Target, a ferritin-like domain protein from Rhodobacterales: MTVVNLDSDDLSILYDHALRDTMLTASYAMRFYLHAAQNASGDPLRSMMLSSVDRSRAEIDKMACVVQRLNNAPFHRDSLQDHSARDWVSLIDPKIATLRVRDLSIIISATTICKYLDARYTAMIEISERMNSEFRLDDMHNSRNVIRSCEADLRSLQETL

Starting design, an 83-residue minibinder: MTEERKERFREILRNLRSVARRYKEDPASVSKVEAADAAFDLFDFLFRSNDYEDLKKVVSEEMSEEEFKELLDDRRFFFFKDV

Backbone model:
């Protein structure tokens, strides 16, 4: 039996905020991956970006189910209004004439996004552990491991350019 | 919800519906990016809104509940079948 922490109401609110923020972040990342796939010249990069779209969709679906269950919790929208991830699609510059350099630019941006998502999942894991909650804990570890694998693949691809 | 935000919501709904109809008629006329941007505008607007009754009223003025549900359930639309 998991013992509920005395701060569990505040931790649950923090978890809800972190989950909603991570879901929004994943949505903006998915938008980036779609634009990146359209602008990528190399087949390996295009394939990775399309795979990342599929992965992000699956993650968003999972989080949406949880957010809907938590829908009665208070939520302050203003903290999300100027989310830095909202403009990630602007990191893609289709006017870069050298296709290899344009692909490199996409890889660098995608790597930064992987690091951001790693941090978001790490925060979710930390909150869950402080709650003594097994809820989605294995799923979050798995999601973070997939992100780290994607980052490694991007680094390997970057070295071929 | 202000009248300005309601009008923005109507614009988002009309654009998404327009993109969805064009895709159904001729998938080549709609890029995946255009479809995704339209869908993300709706998602971003809904995620930032707490005015559920106002949202429902605006939707009822623009389309049927079934049509709106199709737009909302739209992981297929966001990604097209090939993603």
């Amino acid at each position: 039996m998991t013992v509920v922490n005395l701060d569990s109401d505040d931790l649950s609110i923090l978890y809800d905020h972190a989950l909603r923020d991570t879901m929004l972040t994943a949505s903006y990342a998915m938008r980036f991956y779609l634009h990146a796939a359209q602008n990528a010249s190399g087949d390996p990069l295009r394939s990775m970006m399309l795979s990342s779209v599929d992965r992000s969709r699956a993650e968003i679906d999972k989080m949406a189910c949880v957010v809907q269950r938590l829908n009665n919790a208070p939520f302050h929208r203003d903290s999300l209004q100027d989310h830095s991830a909202r403009d990630w699609v602007s990191l893609i510059d289709p006017k870069i004439a050298t296709l290899r350099v344009r692909d490199l630019s996409i890889i660098i941006s995608a790597t930064t996004i992987c690091k951001y998502l790693d941090a978001r999942y790490t925060a979710m894991i930390e909150i869950s552990e402080r709650m003594n909650s097994e809820f989605r804990l294995d799923d979050m570890h798995n999601s973070r491991n997939v992100i780290r694998s994607c980052e490694a693949d991007l680094r390997s691809l970057q070295e071929t350019l | 919800m202000t009248e300005e935000r309601k009008e923005r919501f109507r614009e988002i709904l009309r654009n998404l519906r327009s993109v969805a109809r064009r895709y159904k008629e001729d998938p080549a006329s709609v890029s995946k990016v255009e479809a995704a941007d339209a869908a993300f505008d709706l998602f971003d607007f809904l995620f930032r809104s707490n005015d559920y009754e106002d949202l429902k009223k605006v939707v009822s003025e623009e389309m049927s509940e079934e049509e709106f549900k199709e737009l909302l359930d739209d992981r297929r639309f966001f990604f097209f079948k090939d993603v």

The target site is mostly helical. It comprises a stretch from Arg20 to Gln38 with mixed polar and nonpolar side chains, Arg57 and Ile60, the Pro74–His76 loop, and the nearby Arg77, Asp78, Leu80 and Arg86.

All structures and binding changes here are computational predictions, not experimental observations. Each variant carries binder substitutions made on the running best. This is initially the starting design, which has no reliable placement on the target.

## Variant 1

p.Asp44Asn removes a charge from binder helix 2, where the aspartate has no assignable contacts. The variant underperforms the starting design in silico. Its placement is also uncertain, so no structural explanation is available.

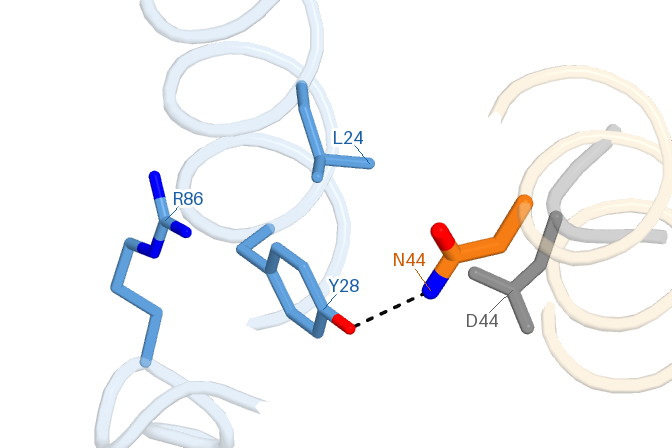
Binder p.Asp44Asn is shown with target Leu24, Tyr28 and Arg86 (old side chain gray, new one orange, target residues blue). Each close-up shows one of several predicted models, with close polar atoms joined by dashes; the discussion ignores those that don't recur across predictions.

## Variant 2

p.Phe40Tyr adds a hydroxyl to a helix 2 ring whose partners are unknown. This substitution is predicted to diminish binding, and the binding mode stays unresolved.

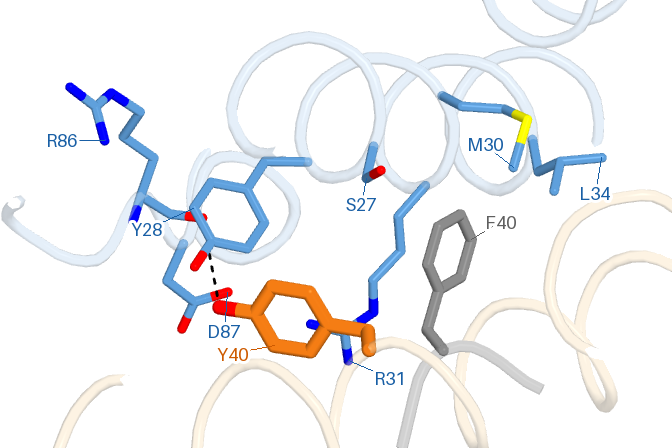
Binder p.Phe40Tyr is shown with target residues including Ser27, Tyr28 and Arg31.

## Variant 3

p.Phe40His/p.Phe43Trp changes two helix 2 rings, neither with defined contacts. The pair scores below the starting design. The binder still cannot be placed, and the two effects cannot be separated.

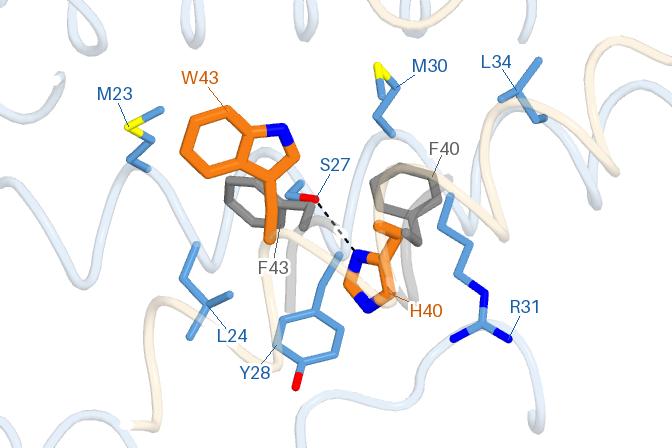
Binder p.Phe40His/p.Phe43Trp is shown with target residues including Met23, Ser27 and Arg31.

## Variant 4

p.Phe40Tyr/p.Arg48Met combines the tyrosine with removal of a positive charge from a binder loop. Neither original residue has known partners. The variant underperforms in silico and again yields no dependable geometry to interpret.

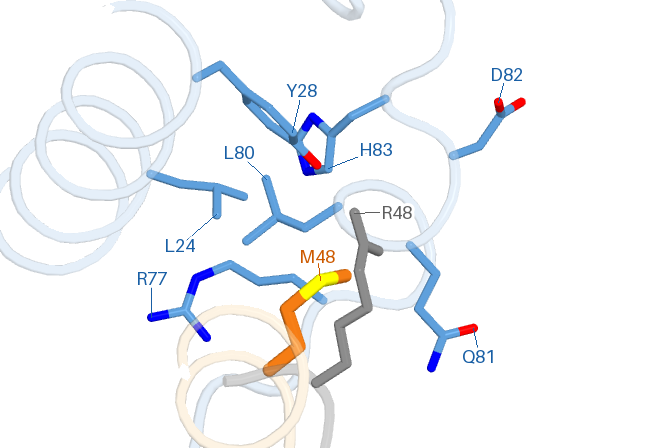
Binder p.Arg48Met is shown with target residues including Arg77 and Leu80.

## Variant 5

p.Asp44Glu/p.Arg48Ala lengthens the helix 2 acid and trims the loop arginine, both so far without defined contacts. The variant outperforms the starting design in silico and becomes the running best.

The binder now adopts a defined pose. Its Glu44 hydrogen-bonds to target Tyr28, forms a salt bridge with target Arg86 and lies against both, while its Ala48 grazes target Arg77 and Leu80. The longer acid may reach its partners better, and alanine may relieve crowding or repulsion near Arg77, but neither substitution is tested alone.

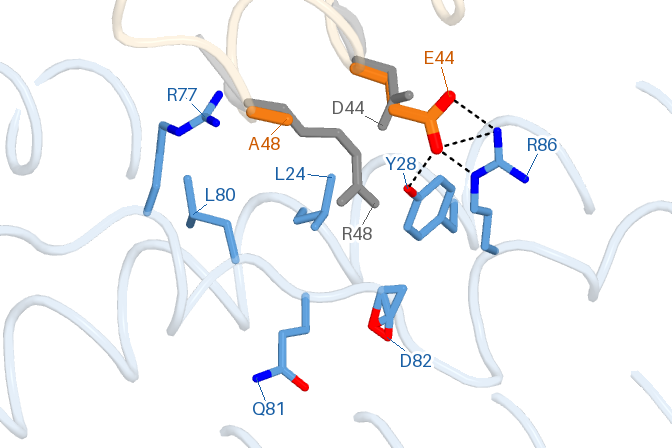
Binder p.Asp44Glu/p.Arg48Ala is shown with target residues including Tyr28, Arg77, Leu80 and Arg86.

## Variant 6

p.Ala36Phe enlarges a helix 2 residue that only brushes target Leu34. It is predicted to boost binding and is carried forward.

The new ring rests against target Met30, Arg31 and Leu34, probably covering nonpolar surface that a methyl group leaves exposed. The pose shifts: binder Phe40 trades target Met30 for Tyr28, binder Phe80 meets target Asp61, and binder Asp37 loses its salt bridge to target Arg31.

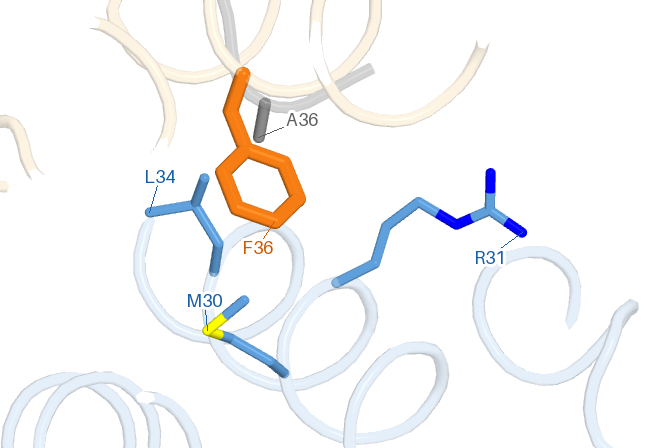
Binder p.Ala36Phe is shown with target Met30, Arg31 and Leu34.

## Variant 7

p.Phe40Tyr/p.Phe47Leu alters two helix 2 rings. Binder Phe40 contacts target Ser27, Tyr28 and Arg31, and binder Phe47 contacts target Arg20, Leu24 and Phe75. The variant scores far below the running best.

The binder can no longer be positioned with confidence. A poorly accommodated hydroxyl, the loss of a ring, or both could be responsible.

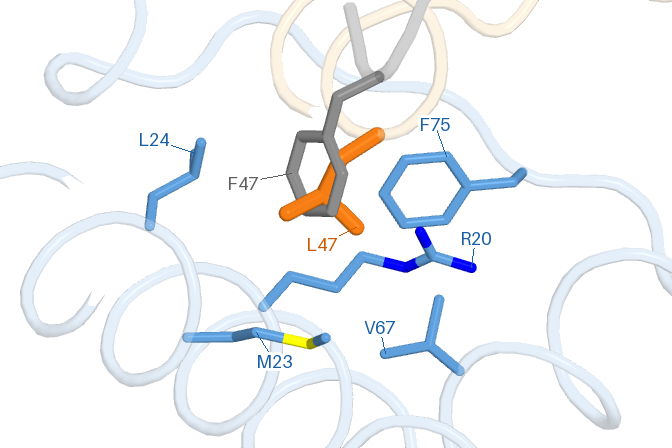
Binder p.Phe47Leu is shown with target residues including Arg20, Leu24 and Phe75.

## Variant 8

p.Phe43His/p.Phe47Ile replaces one ring lying on target Met23 and another lying on target Arg20, Leu24 and Phe75. In silico, the pair underperforms the running best.

Binder His43 hydrogen-bonds to target Ser27, and binder Ile47 meets target Arg20, Met23 and Leu24 but not Phe75. The hydrogen bond and new contacts elsewhere apparently do not make up for the lost phenyl packing, although the cost of each substitution is unknown.

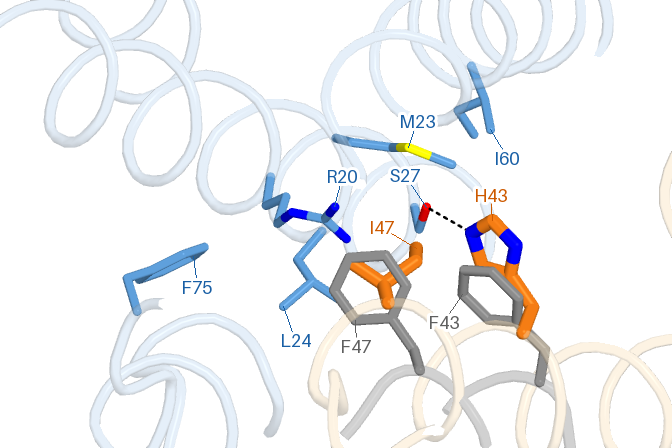
Binder p.Phe43His/p.Phe47Ile is shown with target residues including Met23, Leu24, Ser27 and Phe75.

## Variant 9

p.Phe47Leu alone replaces the ring that contacts target Arg20, Leu24 and Phe75. It is predicted to diminish binding sharply.

The leucine touches target Met23 and Leu24 but reaches neither Arg20 nor Phe75, suggesting that spanning the gap between target helix and loop matters. This substitution could explain much of the result for variant 7.

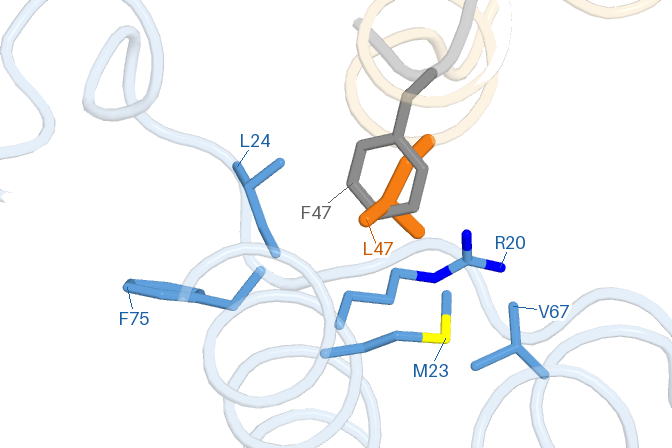
Binder p.Phe47Leu is shown with target Arg20, Met23, Leu24, Val67 and Phe75.

## Variant 10

p.Glu44Asp/p.Arg75Met shortens the acid that hydrogen-bonds to target Tyr28, touches Leu80 and pairs with Arg86. It also replaces a binder helix 4 arginine with no persistent target contact. The variant scores below the running best.

In a shifted pose, binder Asp44 keeps the hydrogen bond, loses its packing and pairs with target Arg77 instead. Shorter reach is a plausible cause, though an indirect effect of binder Met75, also without a stable contact, is possible.

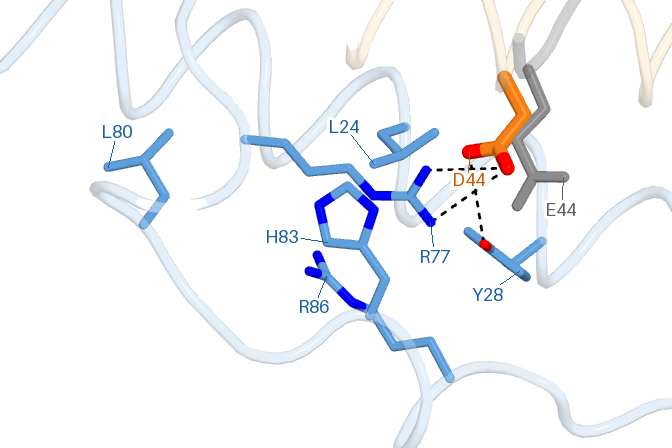
Binder p.Glu44Asp is shown with target residues including Tyr28, Arg77 and Arg86.

## Variant 11

p.Phe36Tyr/p.Phe47His makes two rings more polar. The first sits against target Met30, Arg31 and Leu34, and the second against target Arg20, Leu24 and Phe75. The variant underperforms in silico by a wide margin.

The pose moves, with binder Tyr36 keeping its neighbors and adding a hydrogen bond to the target Ser27 backbone. Binder His47 makes only glancing contacts, and binder Phe40 leaves target Arg31. Lost packing at position 47 seems the likelier cause, but it is not isolated.

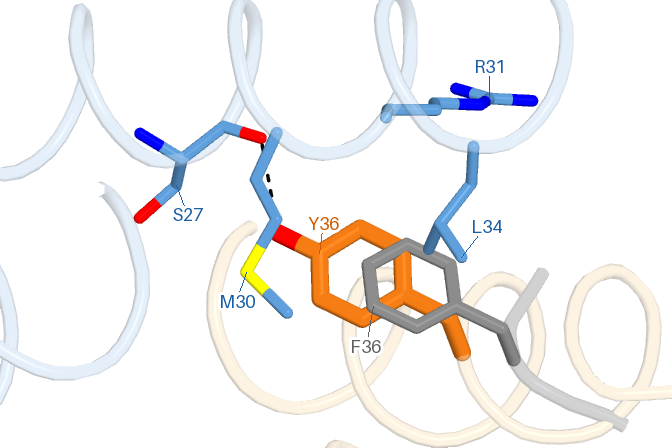
Binder p.Phe36Tyr is shown with target Ser27, Met30, Arg31 and Leu34.

## Variant 12

p.Glu44Asp/p.Phe47Met changes the acid contacting target Tyr28, Leu80 and Arg86 and the ring contacting target Arg20, Leu24 and Phe75. Together they are predicted to diminish binding.

Binder Asp44 retains both Tyr28 and Arg86 this time, whereas binder Met47 lies only on target Leu80, and binder Phe43 loses target Met23. Because the polar links survive, reduced nonpolar packing is the more plausible explanation.

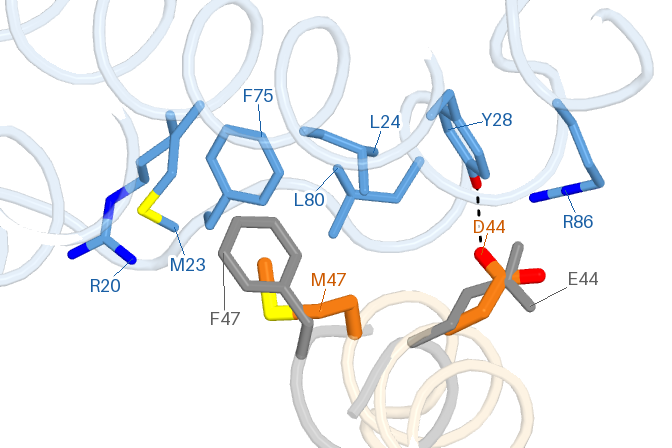
Binder p.Glu44Asp/p.Phe47Met is shown with target residues including Tyr28, Phe75, Leu80 and Arg86.

## Variant 13

p.Phe79Met replaces a helix 4 ring in marginal contact with target Arg57. The variant scores above the running best and takes its place.

The methionine only skims target Met30 and Arg57, so local contacts do not explain the gain. Elsewhere, binder Arg5 now meets target Arg77, and binder Asn50 meets target Pro74.

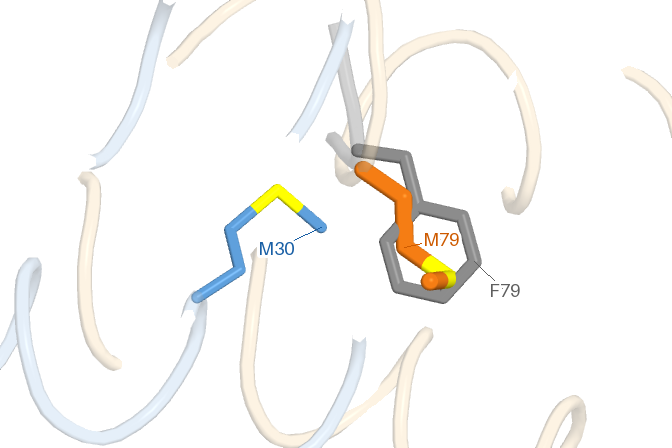
Binder p.Phe79Met is shown with target Met30.

## Variant 14

p.Glu44Gln/p.Asn50Asp neutralizes the acid linked to target Tyr28 and Arg86 and charges a loop residue resting on target Pro74. The resulting variant scores far below the running best.

Binder Gln44 loses both partners and hydrogen-bonds to target His83, while binder Asp50 scarcely reaches target Arg77. The pattern suggests that a negative charge at position 44 helps anchor the helix, although Asp50 may contribute to the decline.

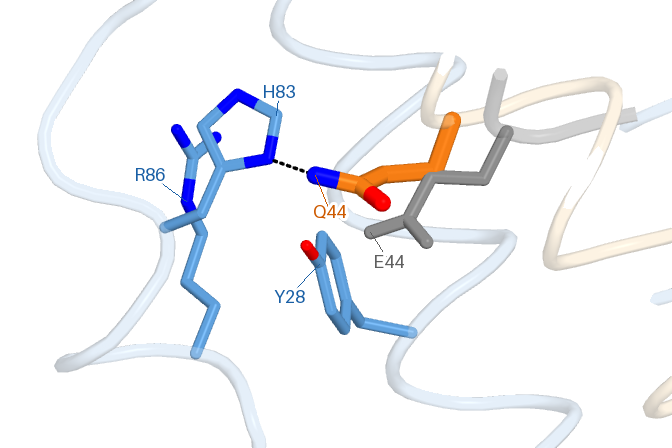
Binder p.Glu44Gln is shown with target Tyr28, His83 and Arg86.

## Variant 15

p.Phe40Leu/p.Phe80Met replaces two rings. Binder Phe40 lies on target Ser27, Tyr28 and Arg31. Binder Phe80, in helix 4, lies on target Arg57 and Ile60, with a backbone hydrogen bond to Arg57. The variant underperforms in silico.

The leucine contacts target Met30 and Arg31, and the methionine keeps only the Arg57 packing. Binder Glu44 also loses its hydrogen bond and salt bridge, so one or both rings may help hold that acid in position.

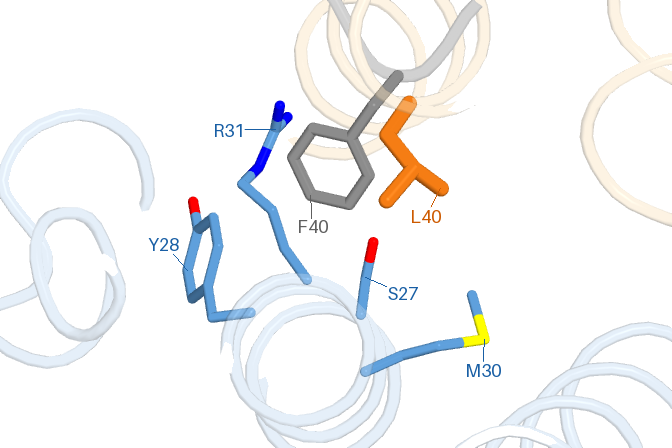
Binder p.Phe40Leu is shown with target Ser27, Tyr28, Met30 and Arg31.

## Variant 16

p.Arg5Gln/p.Phe43Trp neutralizes a helix 1 arginine touching target Arg77 and enlarges the ring on target Met23 and Ser27. The pair is predicted to boost binding, and both substitutions are carried forward.

Each new residue keeps the same partners. Target Arg77 gains a salt bridge with binder Asp51, plus packing and a backbone hydrogen bond with binder Phe45, while binder Asn50 loosens from target Pro74. Relief of like-charge repulsion and a broader ring may each help, but their contributions are not separated.

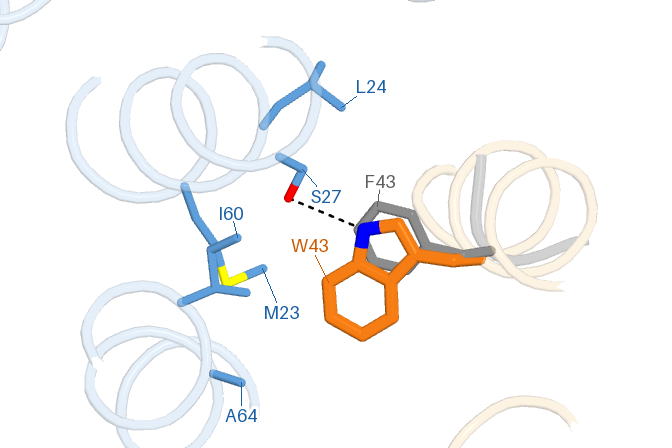
Binder p.Phe43Trp is shown with target residues including Met23, Ser27 and Ile60.

## Variant 17

p.Phe47Leu/p.Asn50Asp replaces a ring now contacting target Arg20, Met23, Leu24, Phe75 and Leu80, and an asparagine brushing the target Pro74–His76 loop. The variant scores about level with the running best and is not carried forward.

Binder Leu47 contacts target Met23, Phe75 and Leu80, binder Asp50 hydrogen-bonds to target His76, and binder Ala48 also reaches Phe75. These loop contacts may offset the loss of the ring, which is costly in variant 9, although the surrounding sequence also differs.

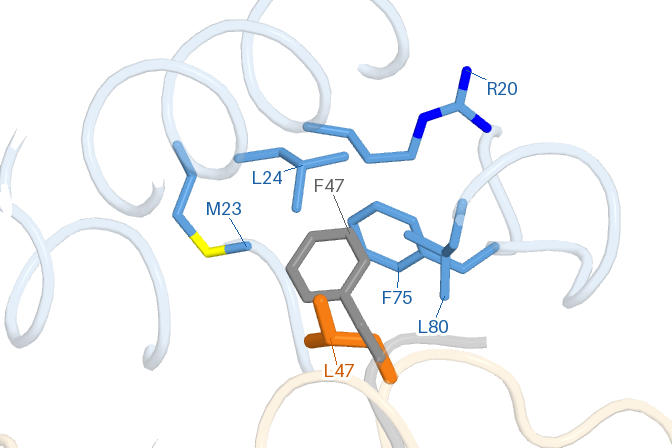
Binder p.Phe47Leu is shown with target Arg20, Met23, Leu24, Phe75 and Leu80.

## Final design and target preferences

The overall best is variant 16, which far outperforms the starting design in silico. It carries p.Arg5Gln/p.Ala36Phe/p.Phe43Trp/p.Asp44Glu/p.Arg48Ala/p.Phe79Met.

Final sequence: MTEEQKERFREILRNLRSVARRYKEDPASVSKVEAFDAAFDLWEFLFASNDYEDLKKVVSEEMSEEEFKELLDDRRFFMFKDV

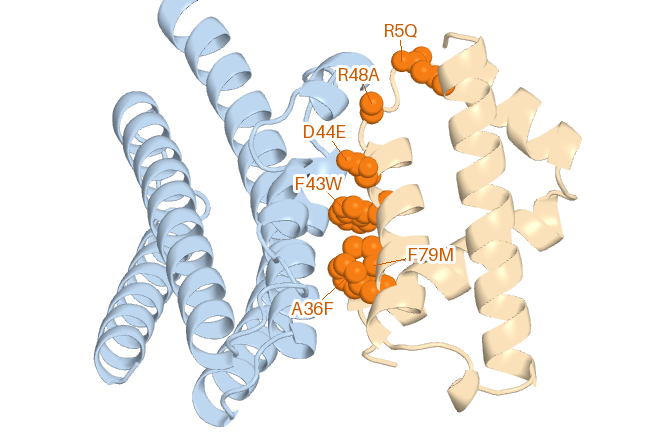
The final complex is shown with the target pale blue, the binder pale orange and side chains that differ from the start as orange spheres.

The predictions favor a row of large aromatic side chains on binder helix 2. Phe36 covers target Met30, Arg31 and Leu34, Phe40 lies on target Ser27, Tyr28 and Arg31, Trp43 meets target Met23 and Ser27, and Phe47 spans from target Arg20 and Leu24 to Phe75 and Leu80. The evidence is most direct for Phe36 and Phe47, although leucine at 47 is tolerated in one background alongside Asp50. At the edges, binder Val33 and Asp37 engage target His35, and binder Phe80 covers target Arg57 and Ile60. Methionine is preferred to phenylalanine at binder position 79 for unclear reasons.

Beside this row, the predictions favor glutamate at binder position 44, facing target Tyr28 and Arg86. Around target Arg77 they favor neutral or acidic binder residues, here Gln5, Ala48 and Asp51. Both preferences rest largely on paired substitutions.

The predictions argue against a neutral amide at binder position 44, positive charge near target Arg77, replacement of binder Phe40, and side chains at 47 that lose touch with target Phe75. Extra polar contacts are not sufficient in themselves: a salt bridge from binder Asp37 to target Arg31 appears in several variants that lose packing and underperform in silico.